Student: The target is Coenzyme Q biosynthesis protein 4 homolog, from Pentapetalae, with this sequence: MDTDELAYVTMRAREVHDFWHTLFDLPTNLIGETALKVIEFEQMGLPICLLSVVGGTARFSEKQRKMFYRHYFLWAIRAGMQCIDLMCVYYEQHFHEDLEDVRRKLQIVPSPIVP

The starting design is a 94-residue minibinder: DRRKAFIRFFRENAEDFLDFAKEAGLDDLVDLFEDFLKSDDDDDDDDKKFFLNLLKSIVSTIIKNHKDAGVPLSPSDKKMIRSFLSRPFHRHFQ

Modelled complex:
Amino acid sequence: MDTDELAYVTMRAREVHDFWHTLFDLPTNLIGETALKVIEFEQMGLPICLLSVVGGTARFSEKQRKMFYRHYFLWAIRAGMQCIDLMCVYYEQHFHEDLEDVRRKLQIVPSPIVP
Amino acid sequence: DRRKAFIRFFRENAEDFLDFAKEAGLDDLVDLFEDFLKSDDDDDDDDKKFFLNLLKSIVSTIIKNHKDAGVPLSPSDKKMIRSFLSRPFHRHFQ
């Protein structure tokens, strides 16, 4: 019965993925993609998101693994829990808004600045 | 239901999931996937067991990798990690 809901959630996630990189200030590299999957799991509850986190971290170099767990993992958990339901947002209505104003409205905690 | 839809998706894409787990060196997940795929059982209890074992394996792997990275992990951090990993599953897949 809920097959249509799963299909909708999956399709919507693909449509907004690039905007979430911008919202959370996450790079499109392995660390950034892995951190975003943590947030996607909190928002959507899809087991494949967690498999992506495990797989991403397994492919990290030693330096990347320390960077991720020291700075991004726990942040991503908290950020995913704090923001509003991002699946219900019409991002097209925000294209002309200042990014910091959008982040405040959506309760976005952007990723930490790491040396 | 989401559980049934995910099981269908998993079975249809099983080689991709296996390749992913093998490439990542996640031997426990490879074993879990192979054992589940050998069973052609559509039993709801078997599906629940698979999801619970999958969640357990993922949580254990994440906590282990966190410790191996040398980053301090307090008891409250462990509790937050376990709560985070299980809550969306309970919300979306019960």

How does it sit on the target?

Tutor: All structures and binding outcomes here are computed predictions, not measurements. In the binder's helix 1, Phe6, Phe9, Phe17 and Phe20 cover target Pro47, Ile48, Leu51 and Gly55. Helix 3 runs from target Leu50 and Val54 to Tyr69 and Phe73. In helix 4, binder Met80 rests on target Leu74, Ile77 and Arg78, while binder Phe84 nestles among target Val38, Phe41, Glu42 and Ile77. Beside this largely hydrophobic surface, binder Arg87 forms a salt bridge with target Glu42.

Student: What happens in the first step, D1H with D77F?

Tutor: Predicted affinity falls, so the starting design remains the incumbent. Binder Asp1 has no stable contact, and Asp77 in helix 4 only grazes target Leu74 and Arg78. Losing a negative charge near that arginine may hurt, but the variant cannot be placed reliably, and neither substitution can be singled out.

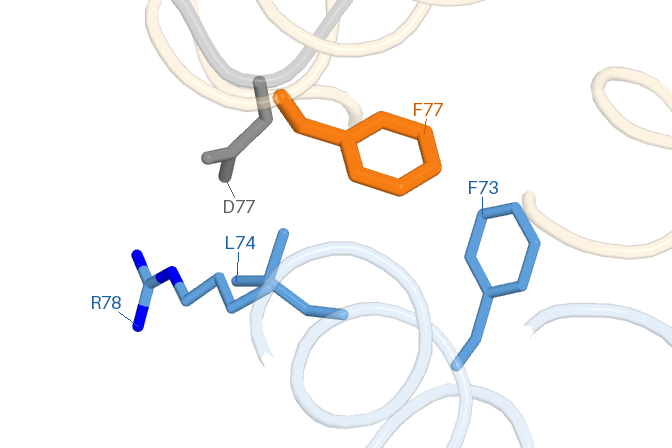
D77F near target Phe73, Leu74 and Arg78, with the old side chain gray, the new one orange and target residues blue. The close-ups each come from a single predicted structure, whose polar contacts are dashed; some don't hold up in repeat predictions, and the text doesn't count them.

Student: What about I58Q, in helix 3?

Tutor: Predicted affinity is about the same, and the incumbent stays. Binder Ile58 lies against target Leu50 and Val54; glutamine keeps both and also reaches Leu51. Its methylene groups may stand in for the isoleucine despite its polar tip.

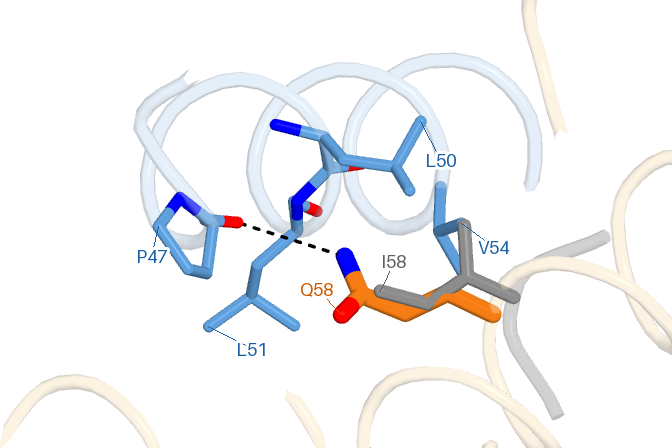
I58Q beside target Pro47, Leu50, Leu51 and Val54.

Student: And L54F, a turn earlier in that helix?

Tutor: The modelled interface is neither better nor worse, so the substitution is dropped. Binder Leu54 brushes target Leu51, and the phenylalanine brushes target Pro47 instead. The larger ring apparently finds little to settle against.

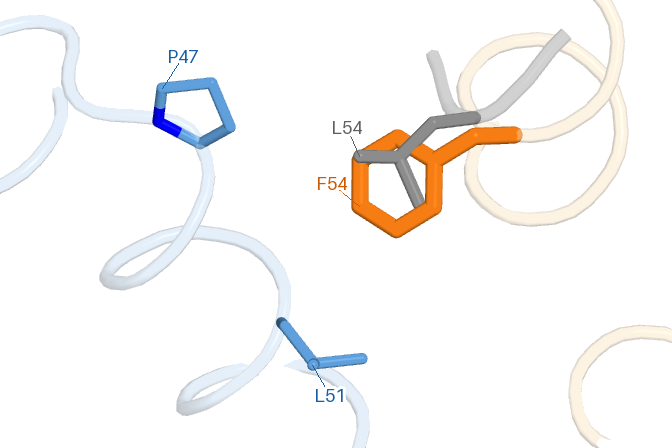
L54F with target Pro47 and Leu51.

Student: How do A69W and L85W fare together?

Tutor: They are predicted to weaken binding and are not kept. Binder Ala69 in helix 3 touches target Lys66 and Tyr69, and binder Leu85 in helix 4 touches target Leu50. Tryptophan may be too bulky at either site, but there is no trustworthy arrangement of the new complex to show it.

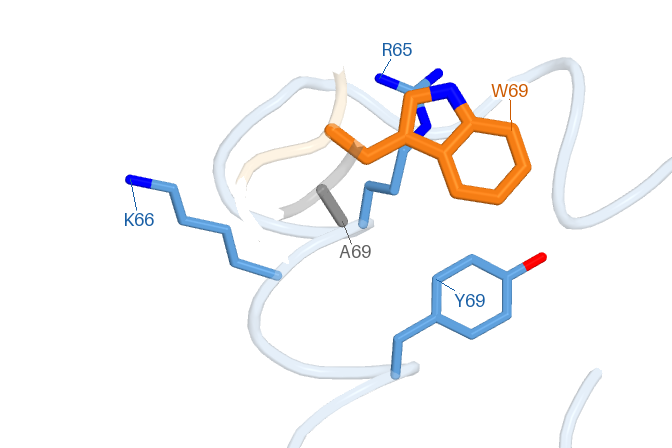
A69W near target Arg65, Lys66 and Tyr69.

Student: What does R87N do?

Tutor: It leaves predicted affinity essentially unchanged, and the incumbent keeps its arginine. The shorter, neutral asparagine loses the salt bridge to target Glu42 and finds no lasting partner. That suggests the bridge contributes little in this design, as is common for ion pairs competing with water.

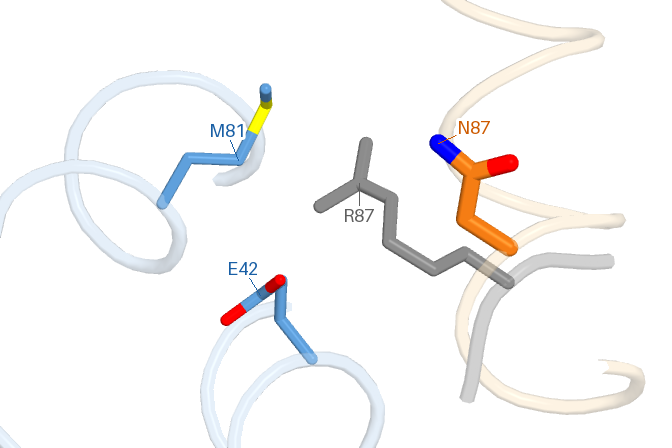
R87N with target Glu42 and Met81.

Student: And the step combining F20L with N65I?

Tutor: The modelled interface deteriorates, so both are discarded. Binder Phe20 lies over target Gly55, where the absence of a side chain leaves room for a ring, and binder Asn65 meets target Tyr69. Losing either the ring or the polar amide could matter, but the variant's placement is too uncertain to say.

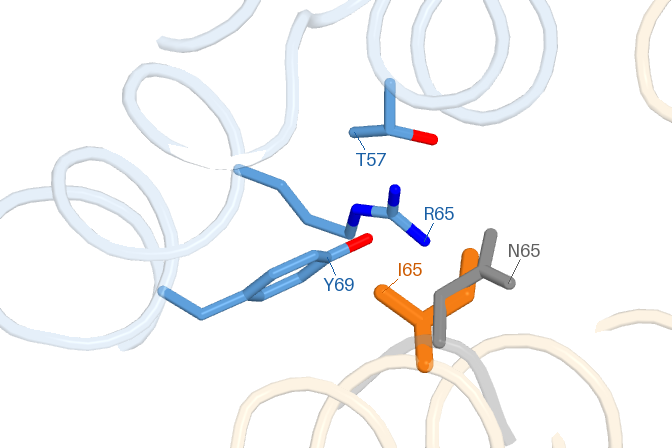
N65I beside target Thr57, Arg65 and Tyr69.

Student: What comes of P88R with H92Y, both in helix 4?

Tutor: The pair is predicted to strengthen binding and becomes part of the incumbent. Binder Pro88 touches target Phe41; arginine keeps that contact, adds target Gly45 and hydrogen-bonds to the backbone of Glu42. Binder His92 only skims target Gly45, whereas tyrosine rests on target Pro47. Removing a proline may also steady the helix, though the credit cannot be divided between the substitutions.

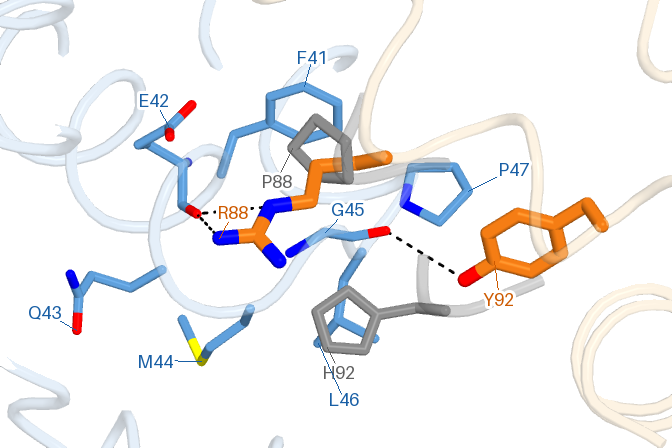
P88R and H92Y along the target stretch from Phe41 to Pro47.

Student: What if that position changes again, with R88A?

Tutor: Predicted affinity rises sharply, giving a new incumbent with Ala88 and Tyr92. Of the arginine's partners, alanine keeps only target Phe41. Yet in helix 1, binder Phe9 gains target Pro47 and Leu51, and binder Phe10 gains Pro47, while some contacts with target Ile48 and Val54 go. A small, helix-favoring residue plausibly lets the whole binder seat better, outweighing a local hydrogen bond.

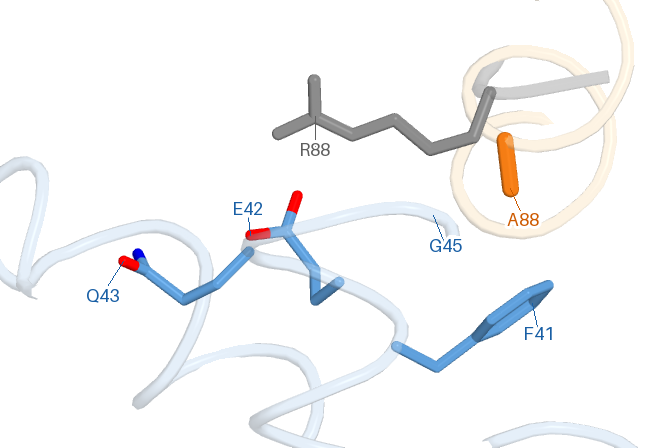
R88A near target Phe41, Glu42, Gln43 and Gly45.

Student: How about D1G with M80G?

Tutor: Predicted affinity falls steeply, and the incumbent stands. Binder Met80 spans target Leu74, Ile77, Arg78 and Met81, while glycine scarcely reaches Ile77. Binder position 1 goes from no stable contact to grazing target Met1 and Asp2. M80G is the likelier cause, since it removes hydrophobic packing and may loosen helix 4, but it is not tested alone.

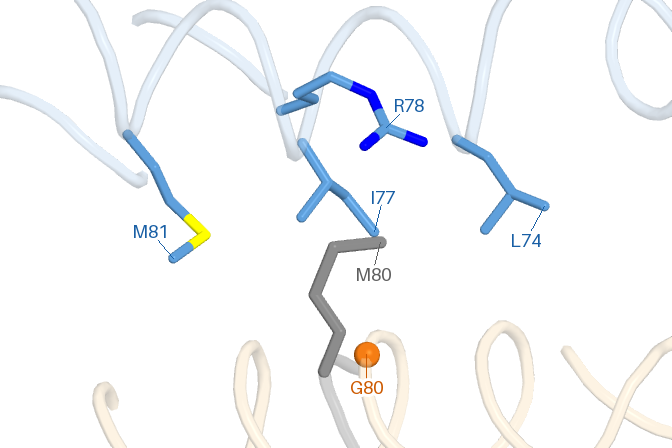
M80G facing target Leu74, Ile77, Arg78 and Met81.

Student: What is the effect of D68S, in helix 3?

Tutor: It is predicted to weaken binding greatly and is set aside. Binder Asp68 makes only glancing contact with target Lys66, as serine does with target Arg65. The binder shifts, and its Phe9 and Phe10 leave target Pro47. A negative charge near those basic residues may help position it, but such faint contacts do not explain so large a loss.

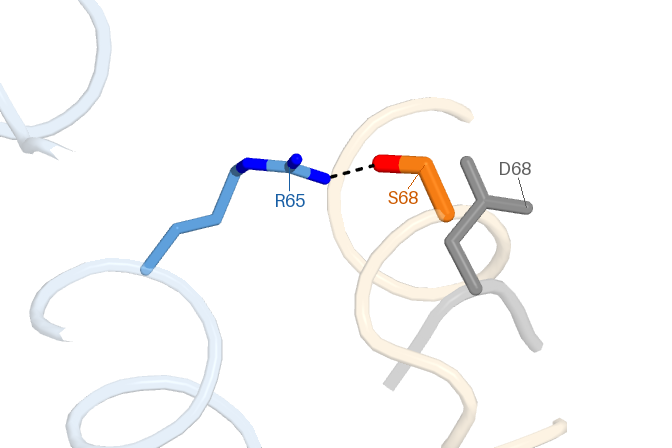
D68S next to target Arg65.

Student: And R91S, in helix 4?

Tutor: The modelled interface deteriorates badly, so Arg91 stays in the binder. The arginine runs lightly along the target from Phe41 to Gly45, whereas serine just reaches Gly45. Again the binder moves, and its Phe9 and Phe10 lose target Pro47. The long side chain may help hold the binder in register.

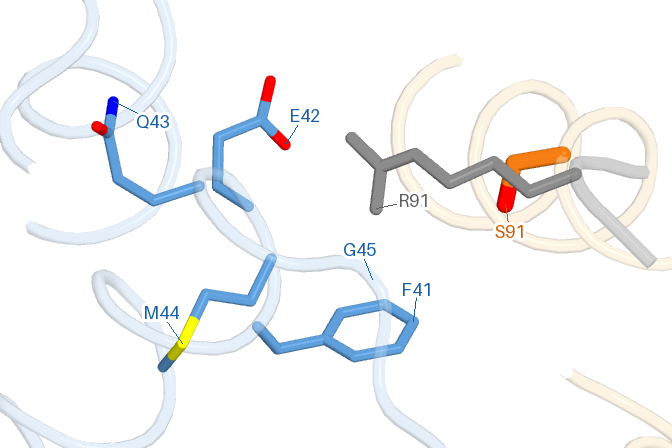
R91S alongside target Phe41, Glu42, Gln43, Met44 and Gly45.

Student: What follows from R8Y with R87D?

Tutor: A large fall in predicted affinity, and neither is carried forward. Binder position 8, in helix 1, has no persistent target contact with either side chain. At binder position 87, the salt bridge gives way to a negative charge close to target Glu42. Since neutral asparagine is tolerated in the starting design, repulsion is a likelier explanation than the missing bridge, although R8Y may contribute.

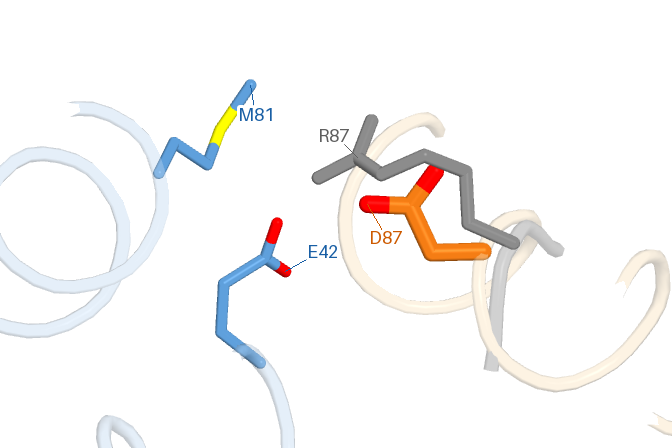
R87D with target Glu42 and Met81.

Student: How does the step with I81V and L85K turn out?

Tutor: It is predicted to weaken binding, leaving the incumbent in place. In helix 4, binder Ile81 contacts target Phe73 and Leu74, and valine retains only Phe73. Binder Leu85 now grazes target Phe41, while lysine finds no regular partner, and the binder shifts. Either reduced packing or a charge beside a hydrophobic surface could be responsible.

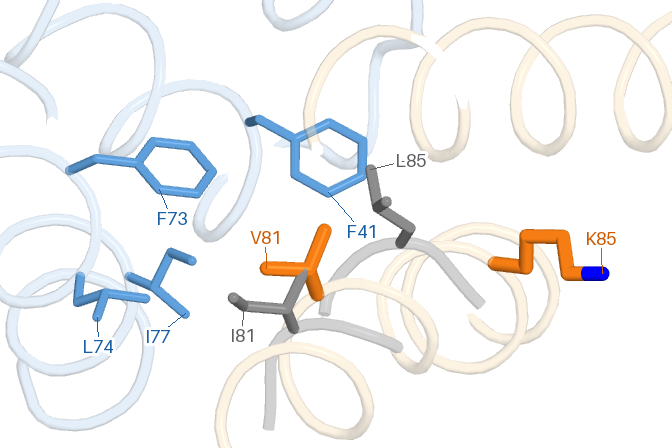
I81V and L85K near target Phe41, Phe73, Leu74 and Ile77.

Student: What about F89L, further along that helix?

Tutor: Predicted affinity falls a long way, and the phenylalanine is retained. Binder Phe89 presses on target Leu50, but leucine makes no consistent contact, and binder Phe9 and Phe10 come off target Pro47. Being hydrophobic seems insufficient here without the ring's reach.

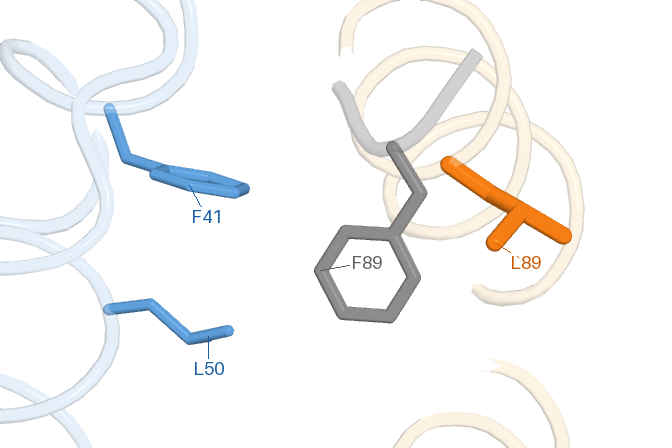
F89L with target Phe41 and Leu50.

Student: And F20S together with H66Y?

Tutor: The modelled interface deteriorates, so the incumbent is unchanged. Binder Phe20 covers target Leu51, Val54 and Gly55, whereas serine merely skims Val54, Gly55 and Ala58. In helix 3, tyrosine preserves what binder His66 does, lying against target Tyr69 and Phe73 and hydrogen-bonding to the backbone of Tyr69. That points toward the lost Phe20 ring, without isolating it. The salt bridge from binder Asp77 to target Arg78 also disappears.

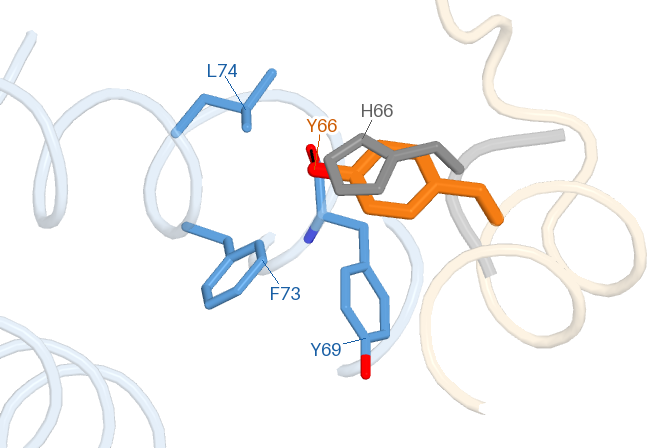
H66Y beside target Tyr69, Phe73 and Leu74.

Student: What do F9W and N65D do?

Tutor: They are predicted to weaken binding severely and are rejected. Binder Phe9 contacts target Pro47, Ile48 and Leu51; tryptophan keeps only Ile48, and neighboring binder Phe10 loses target Pro47 and Leu50. Aspartate at binder position 65 keeps the asparagine's packing and hydrogen bond with target Tyr69 and adds a salt bridge to target Arg65. Disrupted helix 1 packing may outweigh that bridge, though the effects cannot be separated.

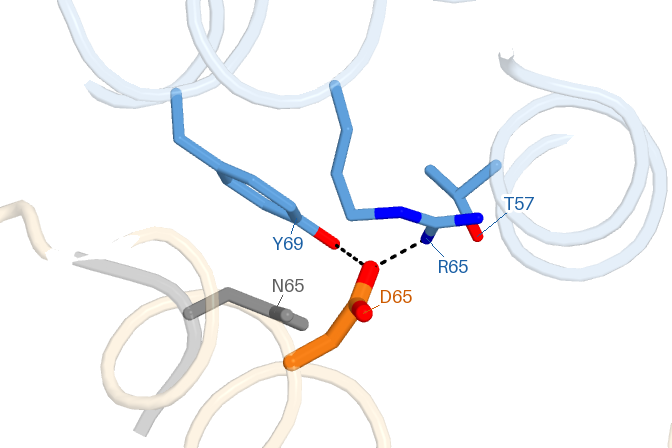
N65D near target Thr57, Arg65 and Tyr69.

Student: What happens with I81V alone?

Tutor: Predicted affinity rises, and this design becomes the incumbent. Where binder Ile81 sits against target Phe73 and Leu74, valine only brushes those residues and Ile77, so the contacts do not explain the gain. The comparison does implicate L85K in the earlier loss, since that pair differs from this design only by the lysine.

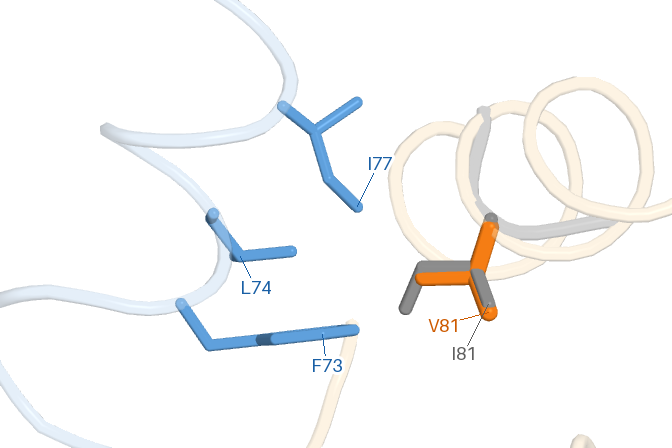
I81V facing target Phe73, Leu74 and Ile77.

Student: Which design is best overall?

Tutor: This incumbent, carrying I81V, P88A and H92Y relative to the start. Its predicted binding is far stronger than the starting design's, and its interface is modelled with confidence. Its sequence is: DRRKAFIRFFRENAEDFLDFAKEAGLDDLVDLFEDFLKSDDDDDDDDKKFFLNLLKSIVSTIIKNHKDAGVPLSPSDKKMVRSFLSRAFHRYFQ

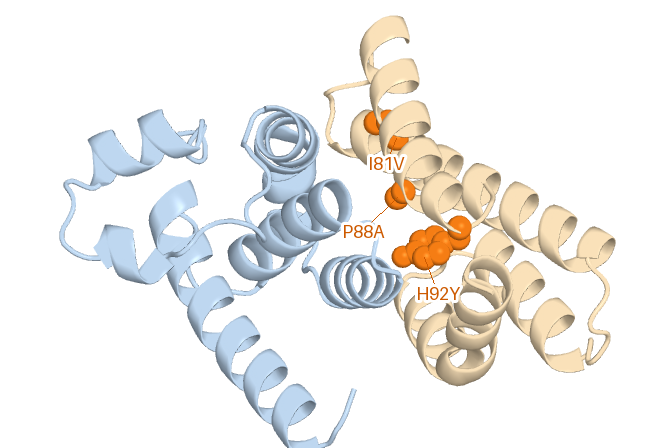
The whole final complex, with the target pale blue, the binder pale orange and side chains that differ from the start as orange spheres.

Student: So what does this target want from a binder?

Tutor: The predictions favor aromatic packing across the target patch from Pro47 to Gly55, supplied by binder Phe6, Phe9, Phe10, Phe17, Phe20 and Phe89. Contact of binder Phe9 and Phe10 with target Pro47 appears with the largest gain and vanishes in many of the losses, even when the substitution lies in another helix. Binder Met80 and Phe84 provide large hydrophobic side chains around target Ile77, while binder Asn65 and His66 offer hydrogen bonds to target Tyr69.

In helix 4, the favored binder has valine at 81, a small alanine at 88, a long arginine at 91 reaching the backbone of target Glu42 and Gln43, and tyrosine at 92, whose separate contribution is untested. The predictions argue against serine at binder positions 68 and 91, leucine at 89 and lysine at 85. Less certainly, because the evidence comes from paired substitutions, they discourage shrinking binder Phe20 or Met80, crowding the interface with tryptophan, and placing an acid opposite target Glu42.